# Fitting a nanobody to the helices of FliS

The surface in question is a helical face of FliS, a flagellar export chaperone from Sphingomonadales. One stretch, running from a glutamate to an arginine, lies beside a second helical segment, and together they present greasy side chains mixed with charged ones. A 120-residue nanobody covers this face with its three binding loops (CDR1, CDR2 and CDR3) and part of its framework.

Target sequence: MAANPYELVAVLFEELRDTLNLMIESARRNDDARMFQYRAKSLAILSGLDESLNFEVAGELAQTLHIIYTEAAKRIQSETRESLIERVESAREMIHEIEKAWAAIAIPN

Starting nanobody: EVQLAESGGGLVEPGGSLRLSCAASGRISDILFSGWGRQAPGKQRELVATILKGGYPAYVDSVKGRFTISRDNAKNTVYLQMNSLKPEDTAVYYCNAILSLFGPDGGRSWGQGTQVTVSS

Computed backbone of the complex, before any changes:
Amino acid sequence: MAANPYELVAVLFEELRDTLNLMIESARRNDDARMFQYRAKSLAILSGLDESLNFEVAGELAQTLHIIYTEAAKRIQSETRESLIERVESAREMIHEIEKAWAAIAIPN
Amino acid sequence: EVQLAESGGGLVEPGGSLRLSCAASGRISDILFSGWGRQAPGKQRELVATILKGGYPAYVDSVKGRFTISRDNAKNTVYLQMNSLKPEDTAVYYCNAILSLFGPDGGRSWGQGTQVTVSS
């Protein structure tokens, strides 16, 4: 059974959060290959979320989400290794707040 | 509905600082996104900074490192600290609130604006 559009977006947020967790775990183990793999996946999901924004319909909300997705992407691409884990953790928390707000508009079935 | 009132604008020389304030009529801890936008003469209004309900800020590149958004839940106020101001920062600055992901921003989400002019 196909999920409705809201549920598909919710799945993307969940997958992004899980992938960021895996990125953090890989960075802590000094497993660069997996860390870069999860970074690439996280960036792809963020790009998809950003490309789905409809500025003509959503207006300032779309502009706000674009800024947030852009900031999350920058934090996980940081070249300063001393703060990489902290930056990825903050990106995860920003996305999780949106995920929770998205879940709050769910309609019981 | 949330009513927003901006203050703190003015005339400042390049390199100077200003702190903008935005007083809200509702509890800002209930607002999903609080932010600041600006509109320069002849240009479209652009968002420059936002702060999530949980306190996480985000900025556009042109102001990152120079501007800091913050909020004081007890005073029901959102702030924009602007440092190292440049002439290109000249604009009317508007406070913004987005209460939820439902529909088109839940009514009026902008204040009347406060003028910031950076000129020698």
């Amino acid at each position: 059974m196909a999920a409705n559009p809201y549920e598909l977006v919710a799945v993307l947020f969940e997958e992004l959060r899980d992938t960021l967790n895996l990125m953090i775990e890989s960075a802590r183990r000094n497993d660069d290959a997996r860390m870069f793999q999860y970074r690439a996946k996280s960036l792809a999901i963020l790009s998809g979320l950003d490309e789905s924004l409809n500025f003509e319909v959503a207006g300032e909300l779309a502009q706000t989400l674009h800024i947030i997705y852009t900031e999350a992407a920058k934090r996980i691409q940081s070249e300063t290794r001393e703060s990489l884990i902290e930056r990825v953790e903050s990106a995860r928390e920003m996305i999780h707040e949106i995920e929770k707000a998205w879940a709050a508009i769910a309609i019981p079935n | 509905e949330v009513q927003l009132a901006e203050s703190g604008g003015g005339l400042v020389e390049p390199g100077g600082s200003l702190r903008l304030s935005c007083a809200a009529s509702g509890r800002i801890s209930d607002i999903l996104f609080s932010g600041w936008g600006r509109q320069a003469p002849g240009k479209q209004r652009e968002l420059v900074a936002t702060i999530l309900k949980g306190g996480y800020p985000a900025y556009v590149d042109s102001v990152k490192g120079r501007f800091t958004i913050s909020r004081d839940n007890a005073k029901n106020t959102v702030y924009l600290q602007m440092n190292s101001l440049k002439p290109e920062d000249t604009a009317v600055y508007y406070c913004n609130a987005i209460l939820s992901l439902f529909g088109p921003d839940g009514g009026r989400s902008w204040g009347q604006g406060t003028q910031v002019t950076v000129s020698s």

All structures and binding changes here are computed predictions, not laboratory observations. Residues are numbered sequentially along each chain, with no antibody numbering scheme. Each candidate makes substitutions in the nanobody and is compared with the baseline, the best design so far.

## 1. Gly54Lys + Ala58Val

Problem: In CDR2, the backbone of Gly54 hydrogen-bonds to target Glu97, while Ala58 rests against target Ile67, Ile68 and Glu71. Could Gly54Lys + Ala58Val weaken the interaction?

Solution: Yes, the prediction is weaker binding. The model cannot place this candidate reliably, so its contacts are unknown. Both substitutions add bulk close to the target, and either could be responsible.

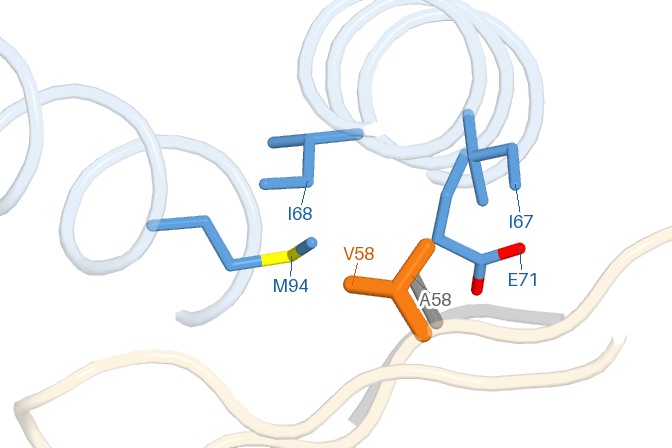
Ala58Val laid onto the baseline pose near target Ile67, Ile68, Glu71 and Met94, with the old side chain gray, the new one orange and target residues blue. Each close-up shows one of several predicted models, with close polar atoms joined by dashes; some don't hold up in repeat predictions, and the text doesn't count them.

## 2. Gly103Ile

Problem: Gly103 in CDR3 has no lasting contact with the target. Does Gly103Ile make the nanobody less sticky?

Solution: Yes, it is predicted to be less sticky, and no dependable pose emerges. Contacts do not explain this, but the loop may need glycine's flexibility, which a branched isoleucine restricts.

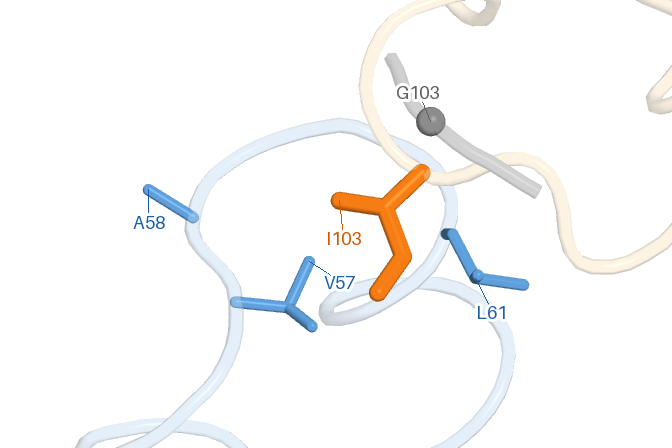
Gly103Ile with target Val57, Ala58 and Leu61.

## 3. Ala58Met + Ile98Val

Problem: The nanobody's Ala58 touches target Ile67, Ile68 and Glu71, and its Ile98, in CDR3, lies against target Leu61 and Thr64. Is there a binding penalty from Ala58Met + Ile98Val?

Solution: Yes, a predicted penalty, with the binding geometry left uncertain. Methionine might crowd the helix, or the shorter valine might leave a gap. The pair cannot tell us which.

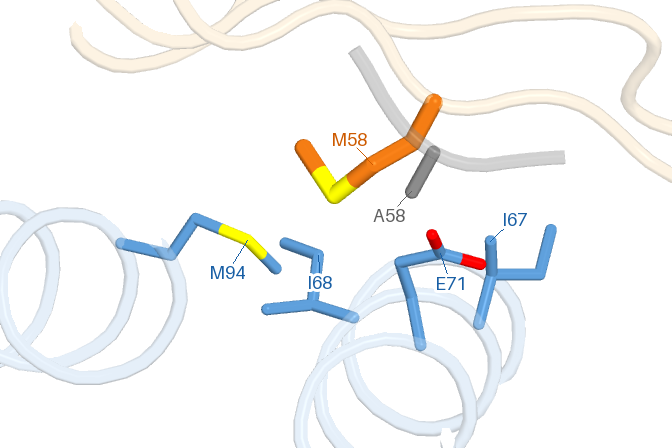
Ala58Met with target Ile67, Ile68, Glu71 and Met94.

## 4. Gly54Tyr

Problem: Gly54 meets target Glu97 through its backbone. Is binding preserved, improved or reduced after Gly54Tyr?

Solution: Reduced, according to the model, which finds no convincing arrangement. A large aromatic ring may be hard to accommodate where CDR2 approaches the glutamate so closely.

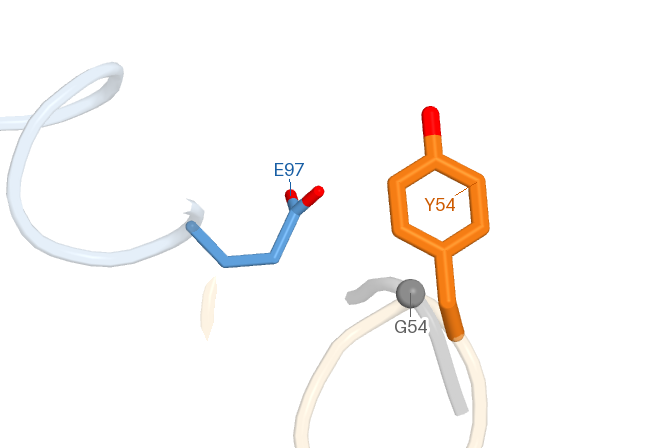
Gly54Tyr with target Glu97.

## 5. Phe33Trp

Problem: Phe33 in CDR1 sits in a largely hydrophobic patch formed by target Leu61, Thr64, Leu65, Ile68 and Ile98. Could Phe33Trp weaken the interaction?

Solution: Yes, weakening is predicted, and the pose becomes unreliable. Tryptophan suits a greasy surface chemically, but its double ring is probably too large here.

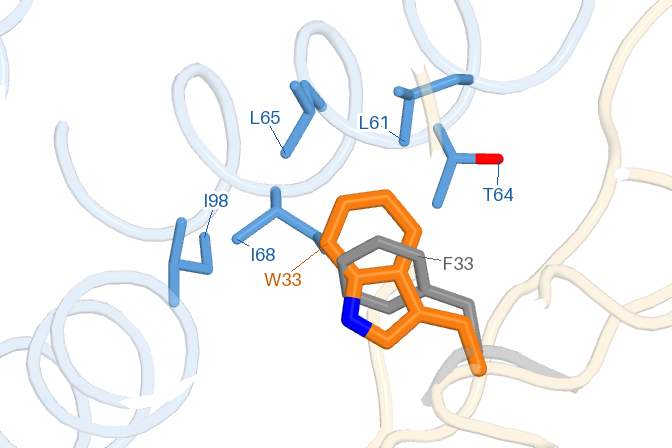
Phe33Trp laid onto the baseline pose, with target Leu61, Thr64, Leu65, Ile68 and Ile98.

## 6. Phe33Ile

Problem: The same Phe33 spans the target patch from Leu61 to Ile98. With Phe33Ile, does the nanobody become less sticky?

Solution: No, it is predicted to be much stickier, and this candidate becomes the baseline. Ile33 touches only target Thr64 and Ile68. The nanobody's Arg108 gains hydrogen bonds to target Thr64 and the Glu60 backbone, while its Thr50 leaves Thr64 and Ile68 and its Leu101 leaves Leu61. A compact side chain may let the whole nanobody settle more comfortably, even though it touches less of the target.

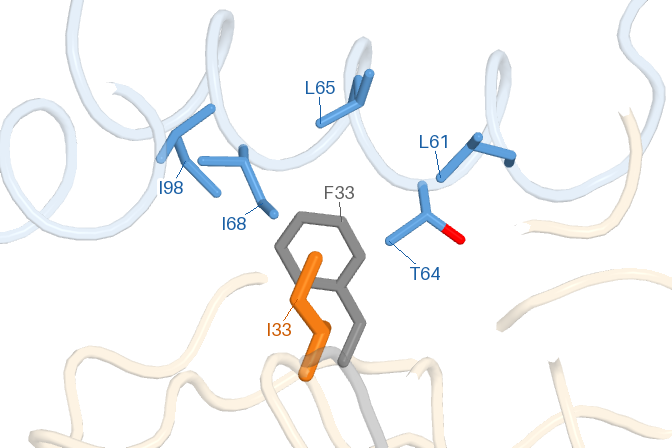
Phe33Ile with target Leu61, Thr64, Leu65, Ile68 and Ile98.

## 7. Pro57Asn + Leu101Val

Problem: The backbone of Pro57 in CDR2 hydrogen-bonds to target Arg75, and Leu101 in CDR3 nestles against target Ala101 and Trp102. Does Pro57Asn + Leu101Val carry a binding penalty?

Solution: Yes, the computed penalty is large, and no trustworthy pose remains. Losing proline could loosen CDR2, while valine could fall short of the hydrophobic surface that leucine reaches. Their effects cannot be separated.

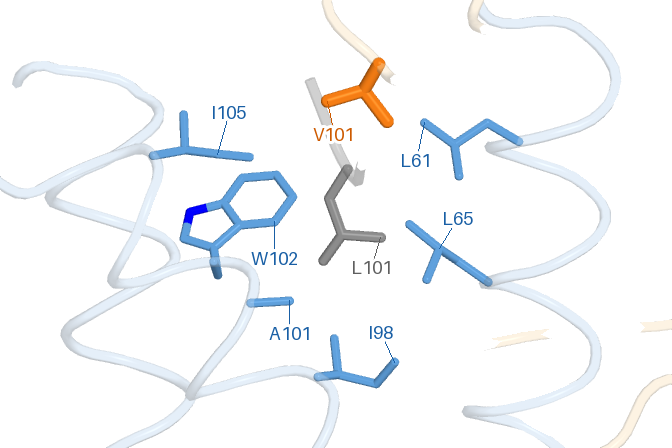
Leu101Val laid onto the baseline pose, with target Leu61, Leu65, Ile98, Ala101, Trp102 and Ile105.

## 8. Lys53Arg

Problem: Lys53 in CDR2 makes a backbone hydrogen bond to target Glu97. Does Lys53Arg preserve, improve or reduce binding?

Solution: It improves predicted binding, so Arg53 joins Ile33 in the baseline. In this model the arginine only grazes Glu97, and the nanobody's Phe102 loses a contact with target Tyr6. Arginine keeps a positive charge near an acidic residue, but the contacts do not account for the gain.

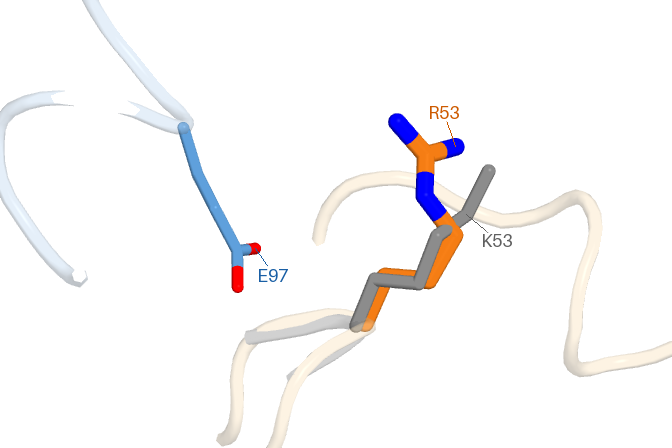
Lys53Arg with target Glu97.

## 9. Leu52Pro

Problem: Leu52 in CDR2 bridges the helices, touching target Ile68, Met94 and Glu97. Could Leu52Pro weaken the interaction?

Solution: Yes, severely in the prediction, and the model no longer settles on a pose. Proline lacks both leucine's reach and a backbone NH, so it plausibly removes hydrophobic packing and distorts the loop at once.

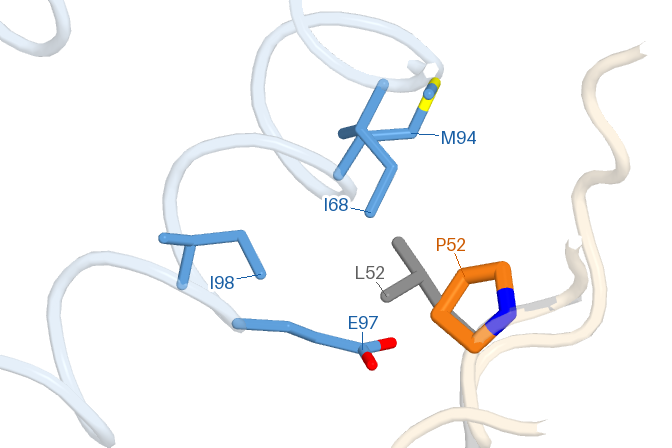
Leu52Pro laid onto the baseline pose, with target Ile68, Met94, Glu97 and Ile98.

## 10. Tyr56Ser + Asp105Gly

Problem: Tyr56 in CDR2 lies across target Ser90, Glu93 and Met94, whereas Asp105 in CDR3 makes no consistent contact. Is the Tyr56Ser + Asp105Gly candidate less sticky?

Solution: Yes, far less by the model's estimate, with no clear placement on the target. Serine gives up the ring's packing, and glycine may make CDR3 too floppy. This candidate alone cannot assign the blame.

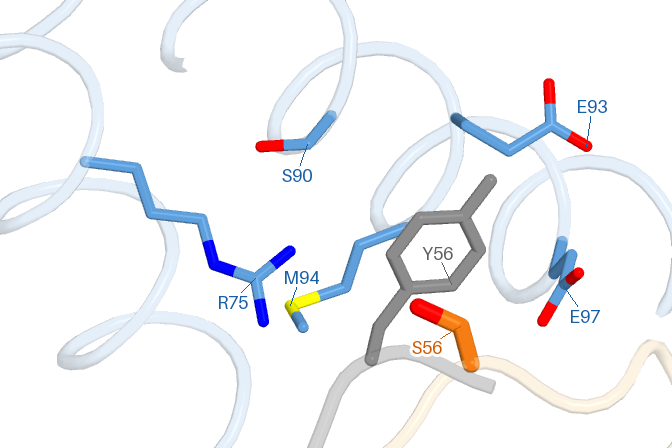
Tyr56Ser with target Arg75, Ser90, Glu93, Met94 and Glu97.

## 11. Ile33Phe

Problem: Ile33 touches target Thr64 and Ile68. With Arg53 now in place, is there any binding penalty from Ile33Phe?

Solution: Yes, a heavy predicted penalty. The ring regains target Leu61, Leu65 and Ile98, the nanobody's Thr50 returns to the helix, and its Leu101 reaches target Ile105. However, its Leu47, Tyr56 and Ile98 lose contact with target Ile67, Ser90 and Thr64, respectively. The ring seems to win local packing at the expense of the wider fit.

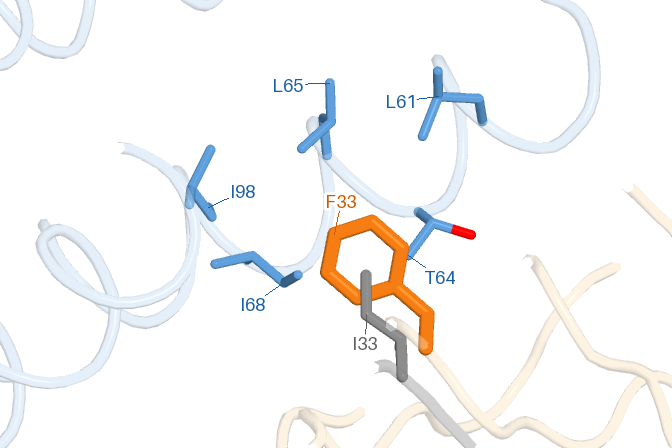
Ile33Phe with target Leu61, Thr64, Leu65, Ile68 and Ile98.

## 12. Gly106Phe

Problem: Gly106 in CDR3 just brushes target Leu61. Is binding preserved, improved or reduced following Gly106Phe?

Solution: Predicted binding is reduced, even though the new ring packs against Leu61. That contact does not explain the loss. As at position 103, the loop may depend on a shape that glycine adopts easily.

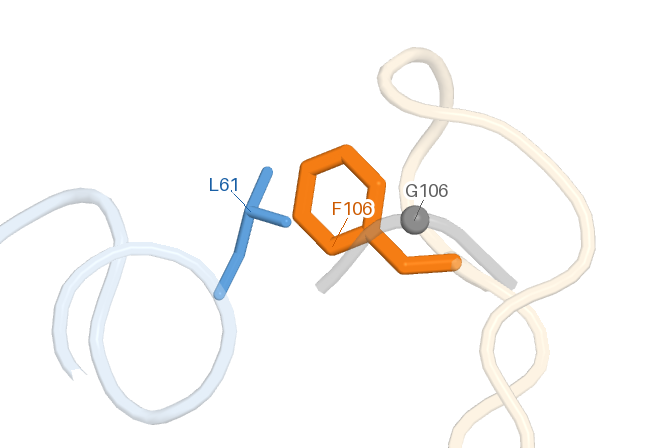
Gly106Phe with target Leu61.

## 13. Phe102Asn + Arg108Ile

Problem: In CDR3, Phe102 leans on target Ile105. Arg108 lies against target Glu60, forms a salt bridge with it, and hydrogen-bonds to its backbone and to target Thr64. Could Phe102Asn + Arg108Ile weaken the interaction?

Solution: Unlikely; it is predicted to strengthen it, and both substitutions enter the baseline. Asn102 hardly reaches Ile105, Ile108 packs against Glu60 and target Leu61, and the nanobody's Leu52 slips off target Glu97. Covering Leu61 with a nonpolar side chain may outweigh the lost polar bonds, but neither substitution can be credited alone.

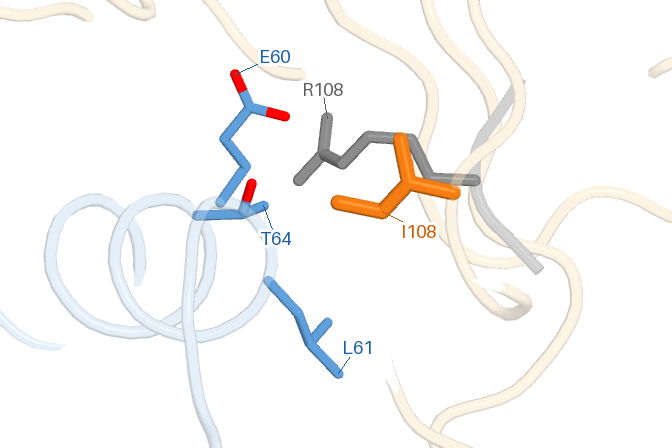
Arg108Ile with target Glu60, Leu61 and Thr64.

## 14. Gly54Ser + Tyr56Ser

Problem: Gly54 bonds through its backbone to target Glu97, and Tyr56 covers target Ser90, Glu93 and Met94. Does Gly54Ser + Tyr56Ser make the nanobody less sticky?

Solution: No, it is modelled as about equally sticky, and the baseline stands. Ser54 keeps the backbone bond and adds a side-chain bond to Glu97, Ser56 hydrogen-bonds to target Arg75, and the nanobody's Leu52 touches Glu97 again. Polar bonds may compensate for the missing ring. This casts suspicion on Asp105Gly in candidate 10, although the backgrounds differ.

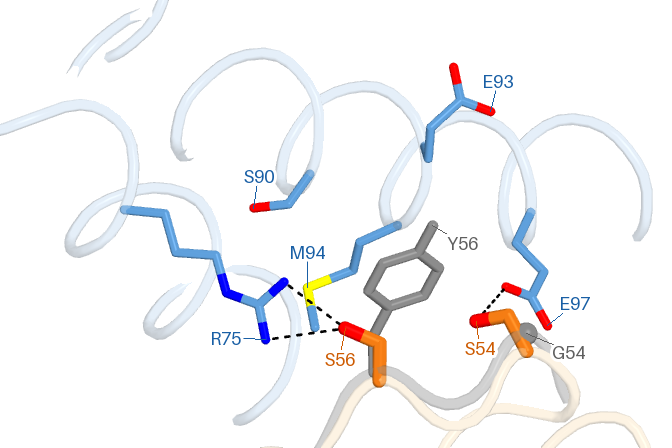
Gly54Ser + Tyr56Ser with target Arg75, Ser90, Glu93, Met94 and Glu97.

## 15. Tyr56Glu

Problem: Tyr56 still rests on target Ser90, Glu93 and Met94. Any binding penalty from Tyr56Glu?

Solution: None is predicted, and no real bonus either, so tyrosine stays. Glu56 forms a salt bridge with target Arg75 and touches Met94. The nanobody's Arg53 pairs with the charge of target Glu97, but the backbone bonds from Arg53 and Gly54 to that residue disappear. The gains and losses appear to cancel.

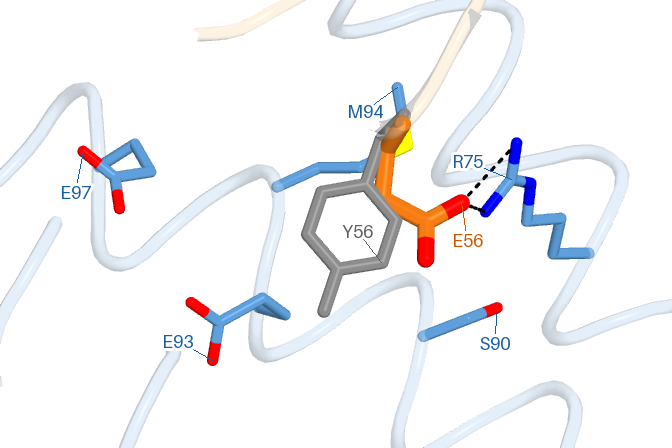
Tyr56Glu with target Arg75, Ser90, Glu93, Met94 and Glu97.

## 16. Tyr56Pro

Problem: Starting again from the Tyr56 ring on target Ser90, Glu93 and Met94, does Tyr56Pro preserve, improve or reduce binding?

Solution: It sharply reduces computed binding. Pro56 still touches Glu93 and Met94, and losing Ser90 is an unlikely cause, since serine and glutamate lose it too. Proline offers Arg75 no polar side chain in exchange for the ring and, next to the nanobody's Pro57, may strain the loop.

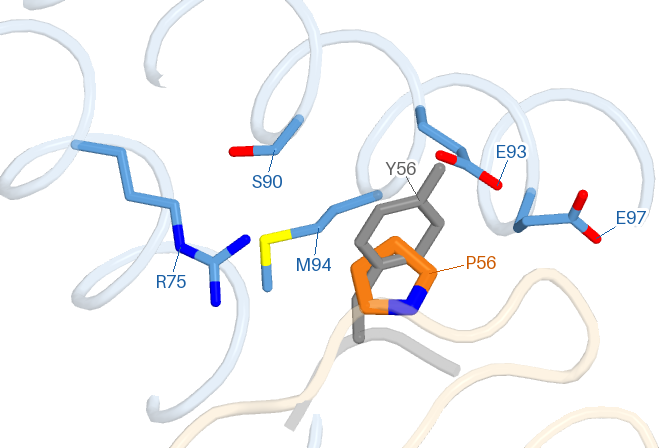
Tyr56Pro with target Arg75, Ser90, Glu93, Met94 and Glu97.

## 17. Gly54Ser

Problem: Gly54 holds target Glu97 by a backbone hydrogen bond. Could Gly54Ser on its own weaken the interaction?

Solution: Unlikely; predicted binding stays similar, and the baseline keeps glycine. Serine adds a side-chain bond to Glu97 and the nanobody's Leu52 regains that residue, but both Leu52 and Ile33 lose target Ile68. A small polar side chain seems to fit where tyrosine does not, with no net benefit.

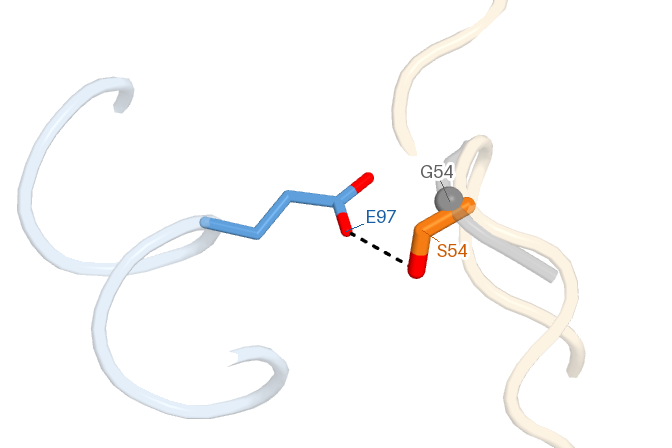
Gly54Ser with target Glu97.

## 18. Leu32Trp + Leu101Tyr

Problem: Leu32 in CDR1 touches target Ala101, and Leu101 in CDR3 now fits among target Leu61, Ala101, Trp102 and Ile105. With Leu32Trp + Leu101Tyr, is the nanobody less sticky?

Solution: Yes, it is expected to be much less sticky. Trp32 spreads over target Leu61, Ile98, Ala101 and Ile105, while Tyr101 merely skims target Ala104. The nanobody's Ile33 and Leu52 lose target Ile68 and its Ile108 loses Leu61, although Leu52 regains target Glu97. The rings may compete for one patch, but their individual effects are unknown.

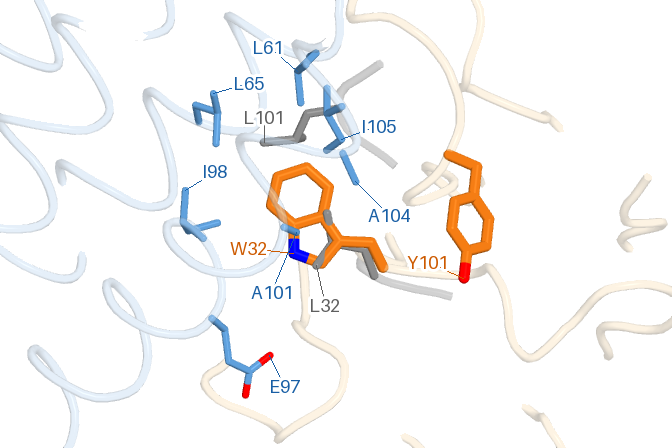
Leu32Trp + Leu101Tyr with target Leu61, Leu65, Glu97, Ile98, Ala101, Ala104 and Ile105.

## What this face of FliS wants

The best design is candidate 13, which carries Phe33Ile + Lys53Arg + Phe102Asn + Arg108Ile. Its predicted binding is far better than that of the starting nanobody, and its interface is modelled with confidence.

Final nanobody: EVQLAESGGGLVEPGGSLRLSCAASGRISDILISGWGRQAPGKQRELVATILRGGYPAYVDSVKGRFTISRDNAKNTVYLQMNSLKPEDTAVYYCNAILSLNGPDGGISWGQGTQVTVSS

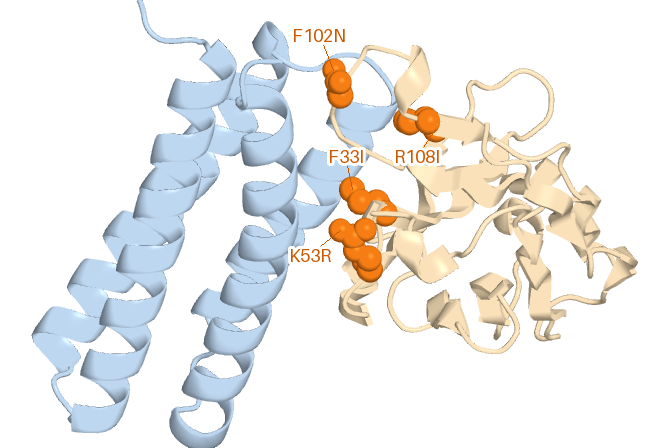
The final complex, with the target pale blue, the nanobody pale orange and the substituted side chains as orange spheres.

The predictions favor medium-sized aliphatic side chains over the hydrophobic center. The clearest case is the nanobody's Ile33, on target Thr64 and Ile68. Around it, Leu52 bridges target Ile68 and Met94, Leu101 fills the patch by target Trp102, and Leu32 covers target Ala101. The nanobody's Ile98 and Ile108 meet target Leu61, although Ile108 is only tested together with Asn102.

At the rim, the favored design pairs polar groups. The backbones of Arg53 and Gly54 bond to target Glu97, and that of Pro57 to target Arg75. Arginine is preferred to lysine at 53, glycine or serine suits 54, and 56 accepts tyrosine, glutamate or, alongside Ser54, serine. The framework contacts are never varied: Arg45 and Trp110 meet target Glu60, Asp61 pairs with target Lys74, Lys64 pairs with target Glu71, and Leu47 and Val60 rest on target Ile67.

The predictions argue against aromatic rings at nanobody positions 33 and 54, proline at 52 or 56, and bulky replacements for Gly103 and Gly106. Enlarging Ala58 or replacing Leu101 also looks risky, though that evidence comes only from paired substitutions. Throughout, a side chain that touches more of the target is no guarantee of better predicted binding.